# Antibody Fv design against Pcc1

Target, transcription factor Pcc1 from Stramenopiles: MSATHPYECDISLAFPEAVDAAYALETLRVDAELQPDKITRTLAVEGTNLVVHFEATEIRLLRAAVSSFYDMGLLVARTLLEFKE

Starting Fv, numbered sequentially along each chain: VH: DVQLQESGPSLVKPSQTLSLTCSVTGDSVANNLWSWIRKFPGNRLEYMGYVFSRTLRKYNPSLKSRISITRDTSKNQYYLDLNSVTTEDTATYYCANEYFDYWGQGTLVTVSA VL: DIVLTQSPATLSVTPGNSVSLSCRASQSIKSNLHWYQQKSHESPRLLIKAASESVSGIPSRFSGSGSGTDFTLSINSVETEDFGMYFCQQVKNFPSTFGGGTKLEIK

Folding the sequences together gives this model.
Amino acid sequence: MSATHPYECDISLAFPEAVDAAYALETLRVDAELQPDKITRTLAVEGTNLVVHFEATEIRLLRAAVSSFYDMGLLVARTLLEFKE
Amino acid sequence: DVQLQESGPSLVKPSQTLSLTCSVTGDSVANNLWSWIRKFPGNRLEYMGYVFSRTLRKYNPSLKSRISITRDTSKNQYYLDLNSVTTEDTATYYCANEYFDYWGQGTLVTVSA
Amino acid sequence: DIVLTQSPATLSVTPGNSVSLSCRASQSIKSNLHWYQQKSHESPRLLIKAASESVSGIPSRFSGSGSGTDFTLSINSVETEDFGMYFCQQVKNFPSTFGGGTKLEIK
């Protein structure tokens, strides 16, 4: 455990197919965290899911990062659905 | 360019713990999801599980509580521990990345008295 | 677990001919299926991802088709280097599972 980032959580976003999760990973990975010394974000594909791990120095930063990530993930999911249909 | 390489003993006695290391170069163990897969005699492949973070790991229920997958980000390695092995655990063990497009060369582990 | 059934178990072919390998899933996995080649004493090599998507560095004679429960790997004009084992893998549900394989051998 990092003594400097005691707050952490894991998030999973489900996609219809593994390639959708991989596209979402690449799209979201280009975003930079504004406070990299206080919060880190790691992304990977697990089956058809995009999995995310957050570590933060403060709980309010973790909450804000998680909330922002869900908003961006929804936008990416809508974009994927528009291109498929 | 990502490379993975398995290392560990080739012979393990029944009831002991099988311990393997996967060394990763060209990518960071901290930033990705890493898997173990094994291939039994007779060409049957089994997905064993993965490690992603300190709090997110998943294991094939077929292995129950015998399996542990851990990592050491400072060494850029991840590990397989399989407890209480029997001869039925004799297999070639592979490490692989999240997209399964990079695999180690495989290491044969024989469980025998 | 999702069961993948590959057929035939063994396929004998003369180089230059084309073949099709079957993989059937016990329930719908949409397009969440990968195909691998594994030669003796080598690790699996990813050939096709997501049922039909090409993989960089794989010869164009390899192609995949299907969705749902019925999937096919096609090899046009088989070459001597193509002989070996072929596996399908579903990545829809954890744990991921593999088919039993098809051995492609020279006739």

All structures and effects on binding described here are computed predictions, not laboratory measurements.

## 1. VH L56N

What does a polar amide do in place of this CDR-H2 leucine?

Prediction: The effect is positive, and this mutant becomes the reference. VH L56 packs against target V51, whereas asparagine only grazes V51 and D10. Target E46 also loses its hydrogen bond with VH Y50 and its salt bridge with VH K58, so the contacts do not explain the gain.

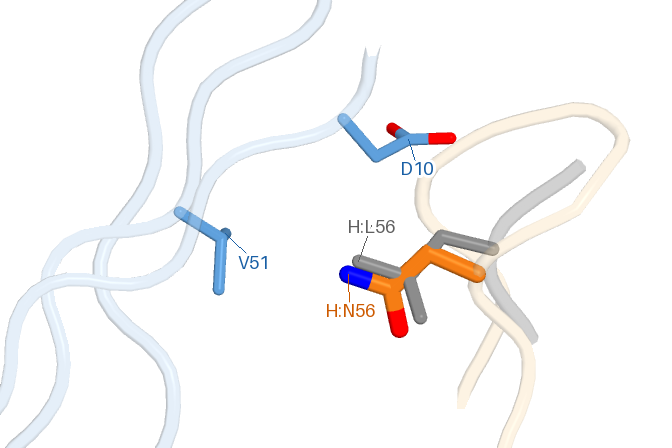
VH L56N beside target D10 and V51, with the old side chain gray, the new one orange and target residues blue, as in all close-ups. Only one of the repeated predictions is pictured each time, with dashes for its possible hydrogen bonds; the text follows the consensus of the predictions, so the two can differ.

## 2. VL N32D

How does a negative charge fare at this CDR-L1 position?

Prediction: Its effect is positive, and the edit joins VH L56N in the reference. Aspartate keeps asparagine's packing on target E17 and its hydrogen bond to the A18 backbone, and adds packing on A18. VL K92 gains a hydrogen bond to the target P16 backbone, and VH Y99 packs on target L25. A carboxylate may suit the backbone where the target's loop turns into a helix.

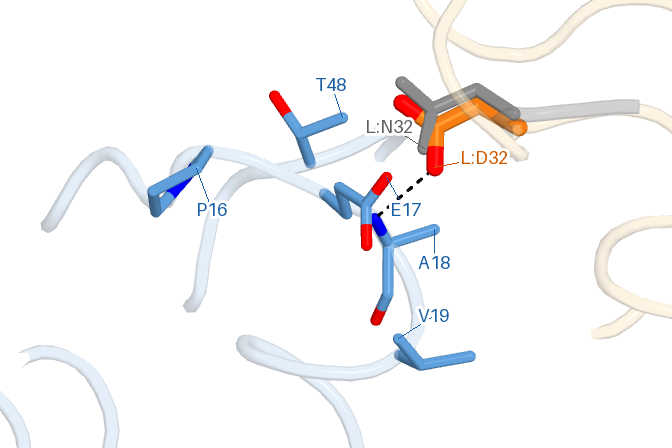
VL N32D with target P16, E17, A18, V19 and T48.

## 3. VH Y50R + VL F94L

What happens when the aromatics near target E46 become arginine and leucine?

Prediction: The effect is strongly negative. VH R50 packs on E46 as the tyrosine does and adds a salt bridge, while VL L94 loses phenylalanine's faint touch on it. VH F52 also stops packing on target L43, though packing appears at target D10 and G47. Either edit could be responsible, and the new charge pair does not rescue the mutant.

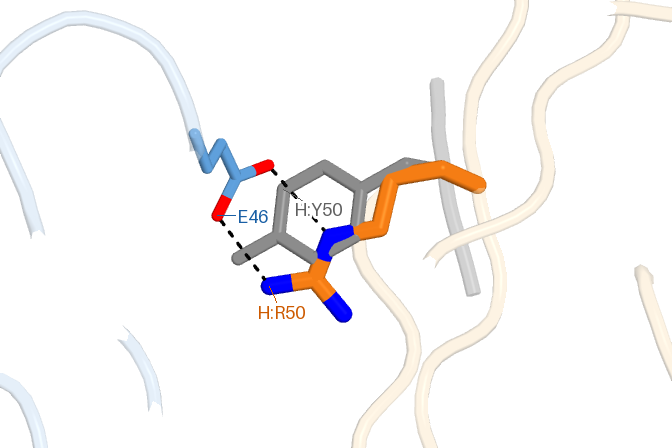
VH Y50R next to target E46.

## 4. VL V91T

Does it matter if a CDR-L3 methyl group becomes a hydroxyl?

Prediction: Yes, the effect is large and negative. Valine brushes target A18, G47 and T48, and threonine only the latter two. VH Y99 loses its packing on target L25, while the VH A30 backbone gains a hydrogen bond to target T42. Such modest changes explain little, but the hydroxyl may be poorly accommodated in a nonpolar spot.

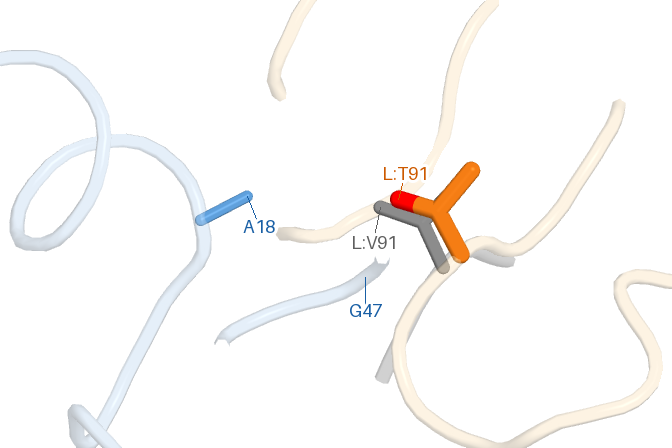
VL V91T near target A18 and G47.

## 5. VH E98D + VL D32N

What follows from shortening the CDR-H3 acid and restoring the CDR-L1 amide?

Prediction: A negative effect follows. VH D98 keeps the hydrogen bond to the target V45 backbone but no longer packs on A44. VL N32 gives up packing on target A18, the bond from VL K92 to target P16 disappears, and VH Y99 trades target L25 for A22. Undoing the edit of mutant 2 probably contributes, though VH E98D may too.

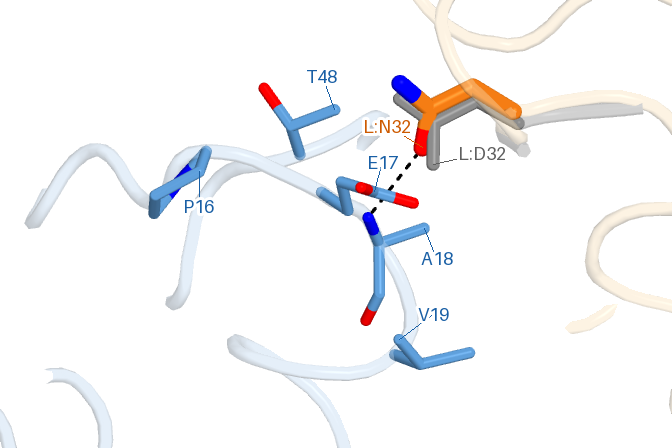
VL D32N with target P16, E17, A18, V19 and T48.

## 6. VH F52L

Can leucine stand in for this CDR-H2 phenylalanine?

Prediction: The effect is strongly negative, and the mutant cannot be placed reliably on the target. VH F52 lies across the target's strands, against T42, L43, A44, V51, V52 and H53. Leucine is also hydrophobic, so the ring's size and flat shape are probably what this patch needs.

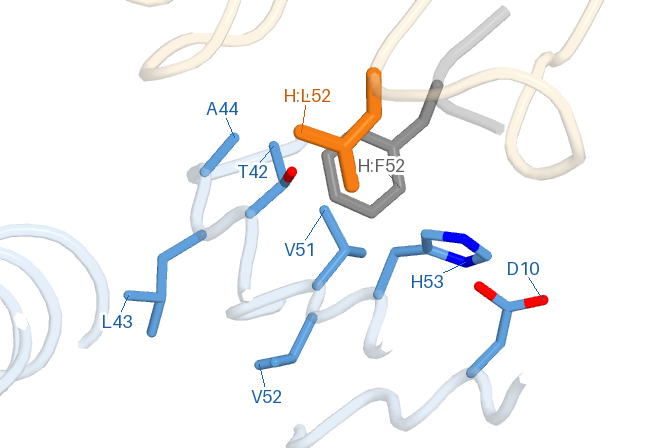
VH F52L with target D10, T42, L43, A44, V51, V52 and H53.

## 7. VH L33F

What does a larger hydrophobic side chain do in CDR-H1?

Prediction: It has a large negative effect. VH L33 packs against target E46, but with phenylalanine no dependable binding arrangement emerges. The rigid ring may be too bulky for the space against this strand.

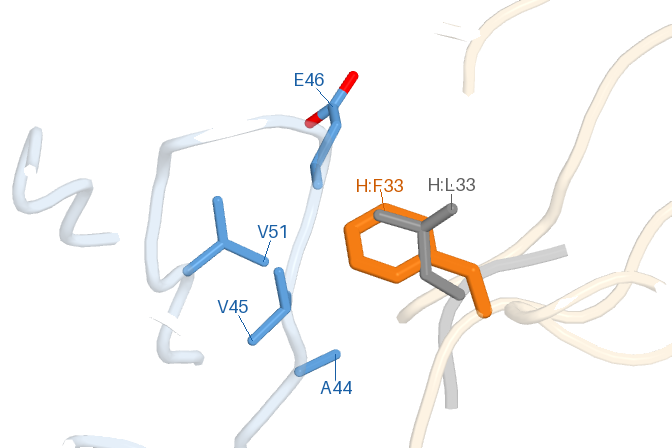
VH L33F near target A44, V45, E46 and V51.

## 8. VH F52N + VH R54S

How does CDR-H2 respond to two smaller, polar residues?

Prediction: The effect is strongly negative, and the mutant's position on the target is uncertain. The edits remove the ring covering the target's strands and the arginine that packs on target M1 and forms a salt bridge with E8. Mutant 6 suggests that losing the ring could suffice, leaving the cost of VH R54S unknown.

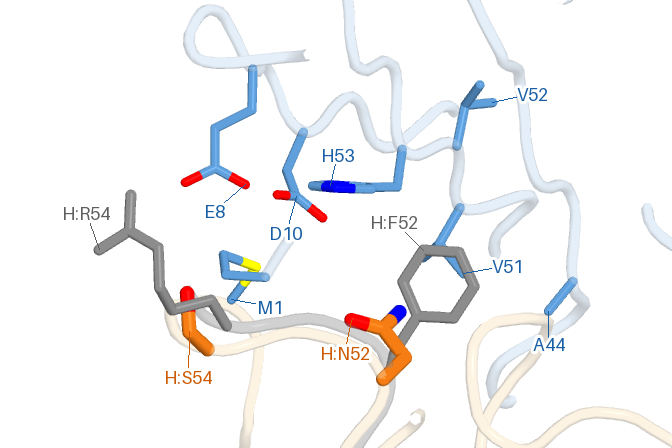
VH F52N + VH R54S overlaid on the reference pose, with target M1, E8, D10, A44, V51, V52 and H53.

## 9. VH E98P + VL E53Q

What comes of replacing glutamates in CDR-H3 and CDR-L2 with uncharged residues?

Prediction: A large positive effect results, and both edits enter the reference. Proline gives up glutamate's packing on target A44 and its hydrogen bond to the V45 backbone, making no lasting contact itself. VL residue 53 barely reaches target V19 before or after. The gains lie elsewhere: VH L33 packs on target A44, VH Y99 on A22, and VH K58 regains its salt bridge with E46.

Proline may stiffen CDR-H3, and shedding negative charge may suit this acidic surface. Neither edit is tested alone, so the credit cannot be divided.

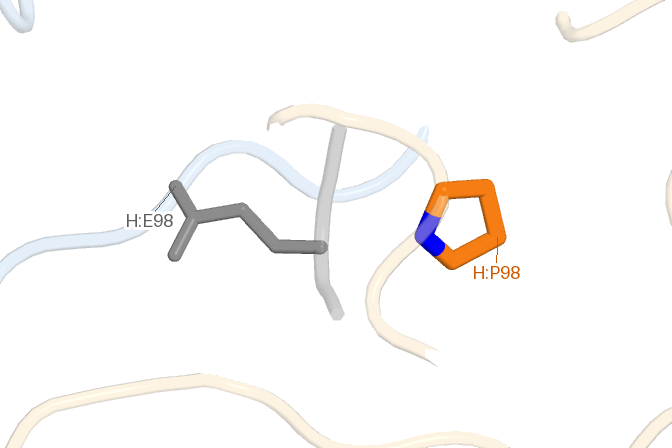
VH E98P with the two binders superimposed and no target residue close enough to be drawn.

## 10. VL D32I

What if a hydrophobic residue replaces the aspartate, which lies close to the like charge of target E17?

Prediction: The effect is strongly negative. Isoleucine packs on target T48 instead of E17 and A18, and cannot supply the side-chain hydrogen bond to the A18 backbone. VL K30 and S31 lose contacts with target E17, and the VH K58 salt bridge breaks, despite new packing at target V19 and G47. The polar anchor appears to matter more than relieving charge repulsion.

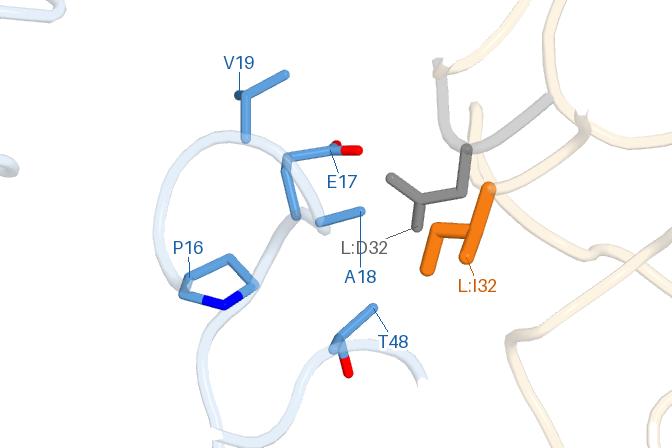
VL D32I with target P16, E17, A18, V19 and T48.

## 11. VH N56L + VL D32T

How does the original CDR-H2 leucine fare alongside a CDR-L1 threonine?

Prediction: Together they have a large negative effect. VH L56 packs on target V51 again. VL T32 still touches target A18 but loses the hydrogen bond to its backbone and the packing on E17, and VL K92 releases target P16. Threonine may lack the geometry for the anchor, though undoing VH L56N could also cost something.

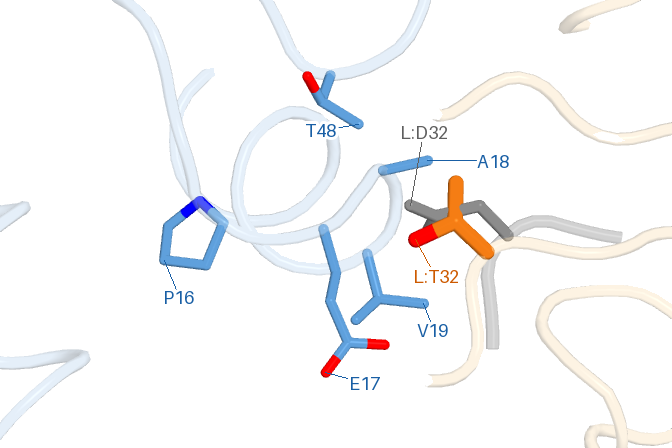
VL D32T with target P16, E17, A18, V19 and T48.

## 12. VH S53Y + VH R54K

What do an added ring and a different basic residue do in CDR-H2?

Prediction: Their effect is negative. Tyrosine keeps serine's packing on target H53 but exchanges the hydrogen bond to D10 for a hydrogen bond and packing at T42. Lysine fails to hold arginine's salt bridge with target E8. VH F52 also loses target L43, and VH K58 loses E46. The new contacts apparently cannot replace those with the target's acids.

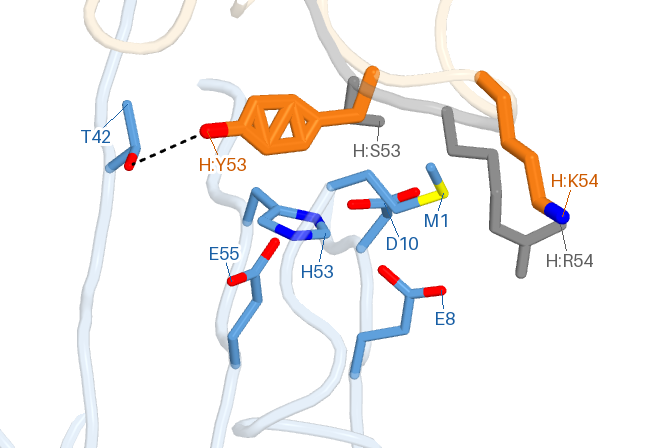
VH S53Y + VH R54K with target M1, E8, D10, T42, H53 and E55.

## 13. VH N56L + VL D32N

What happens when both positions return to their starting residues?

Prediction: The effect is negative, consistent with mutants 1 and 2. Leucine packs on target D10 and V51. VL N32 keeps the hydrogen bond to the target A18 backbone but not the packing on it, while hydrogen bonds from VL S31 to target E17 and VL K92 to target P16 are lost. The setback is milder than in mutant 11, which differs only at VL 32, perhaps because asparagine preserves the anchor.

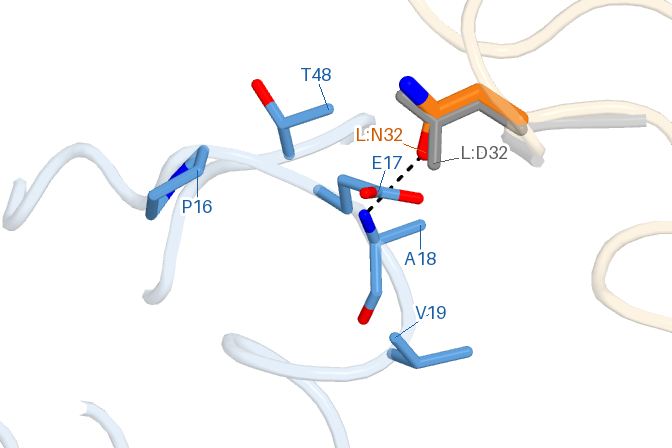
VL D32N with target P16, E17, A18, V19 and T48.

## 14. VL F94R

What does a positive charge in CDR-L3 do near target E46?

Prediction: The effect is roughly neutral, and the reference stands. Phenylalanine only skims E46, whereas arginine forms a salt bridge with it. However, VH K58 loses its own bridge to E46, and VL S31 loses its hydrogen bonds to target E17. The arginine seems to replace a charge partner rather than add one.

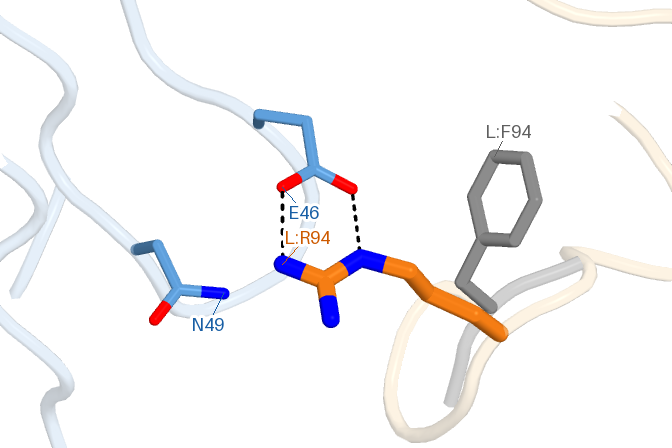
VL F94R near target E46 and N49.

## 15. VH R54G + VH Y99K

What results from glycine in CDR-H2 combined with lysine in CDR-H3?

Prediction: The effect is large and negative. Glycine forfeits the salt bridge with target E8. Tyrosine packs against target A22 and L25 on the helix and V45 on the strand, while lysine merely grazes E26. VH L33, F52 and S53 also lose contacts, although the VH T55 backbone gains a bond to target D10. Both edits remove plausible supports, so neither can be singled out.

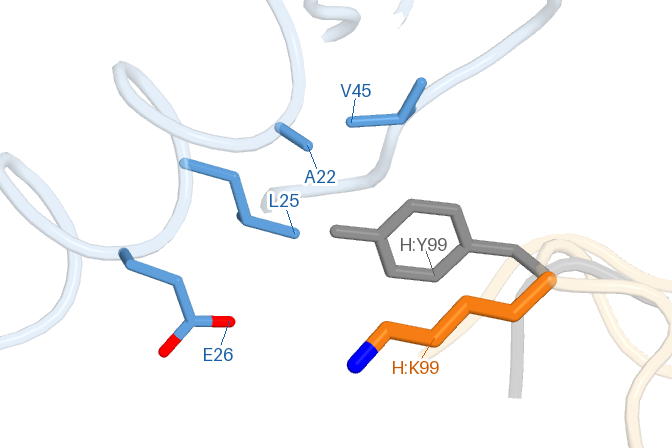
VH Y99K with target A22, L25, E26 and V45.

## 16. VH L33F + VL F94Y

How does phenylalanine in CDR-H1 fare with tyrosine in CDR-L3?

Prediction: The pair has a strongly negative effect. VH F33 packs on target V45 instead of A44 and E46, and VL Y94 touches E46 as faintly as phenylalanine does. VH F52 loses target L43, and the VH K58 salt bridge goes. Given mutant 7, the bulk at VH 33 is the likelier cause.

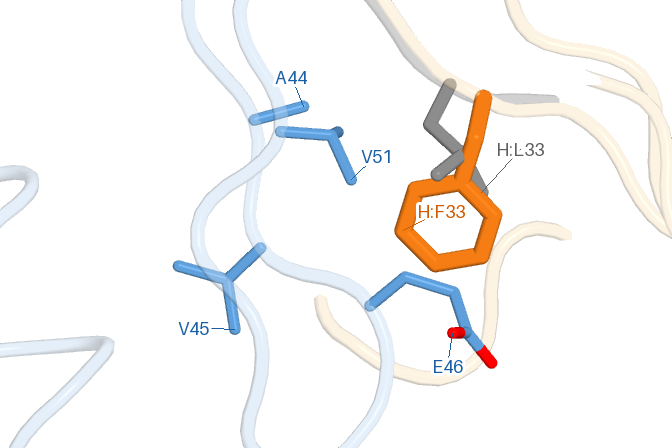
VH L33F near target A44, V45, E46 and V51.

## 17. VH N56R + VL D32N

What does a CDR-H2 arginine do alongside the CDR-L1 amide?

Prediction: The combined effect is strongly negative. Arginine packs on target V51 without forming a salt bridge to nearby D10. VL N32 keeps its hydrogen bond to the target A18 backbone, but VL S31 and K92 lose theirs to target E17 and P16. Mutant 13 differs only by leucine at VH 56 and suffers less, suggesting that a long, charged side chain fits poorly here.

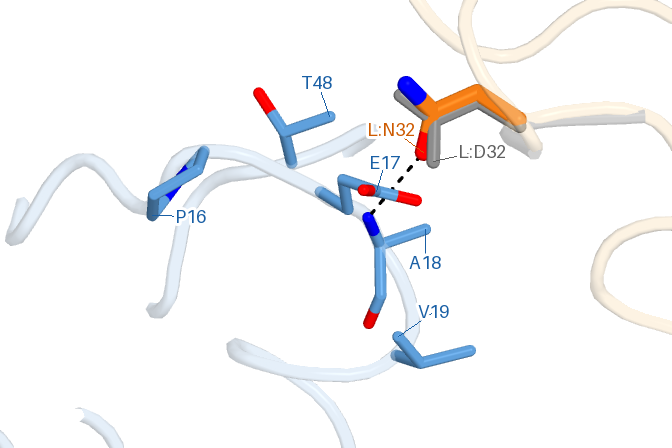
VL D32N with target P16, E17, A18, V19 and T48.

## The resulting design

The best design is mutant 9, carrying VH L56N + VH E98P + VL N32D + VL E53Q. Its interface is modelled with confidence, and its predicted binding is far better than that of the starting Fv.

Final sequence: VH: DVQLQESGPSLVKPSQTLSLTCSVTGDSVANNLWSWIRKFPGNRLEYMGYVFSRTNRKYNPSLKSRISITRDTSKNQYYLDLNSVTTEDTATYYCANPYFDYWGQGTLVTVSA VL: DIVLTQSPATLSVTPGNSVSLSCRASQSIKSDLHWYQQKSHESPRLLIKAASQSVSGIPSRFSGSGSGTDFTLSINSVETEDFGMYFCQQVKNFPSTFGGGTKLEIK

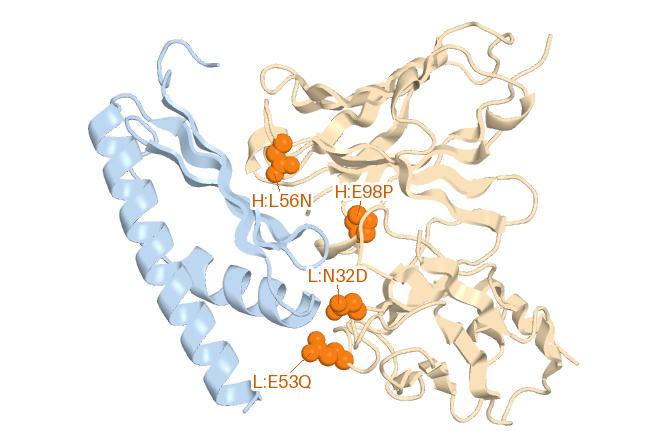
The final complex, with the target pale blue, the Fv pale orange and side chains that differ from the start as orange spheres.

## What does Pcc1 want from a binder?

The predictions favor a broad aromatic ring at VH 52 across the target's strands, with leucine at VH 33 against target A44 and E46. They also support tyrosine at VH 99 against target A22, L25 and V45, though it is only replaced alongside another edit.

Around this core, the target's acids meet polar or basic partners: VH S53 and T55 at D10, VH R54 at E8, VH K58 and Y50 at E46, and VL S31 at E17. At VL 32, aspartate is preferred, anchoring the target A18 backbone despite the neighboring E17. Asparagine is favored at VH 56, and VH P98 with VL Q53 as a pair.

The changes to avoid are a smaller residue at VH 52, phenylalanine at VH 33, threonine at VL 91, and residues at VL 32 that give up the backbone hydrogen bond. Additional arginines aimed at target E46 bring no predicted gain in the mutants tried.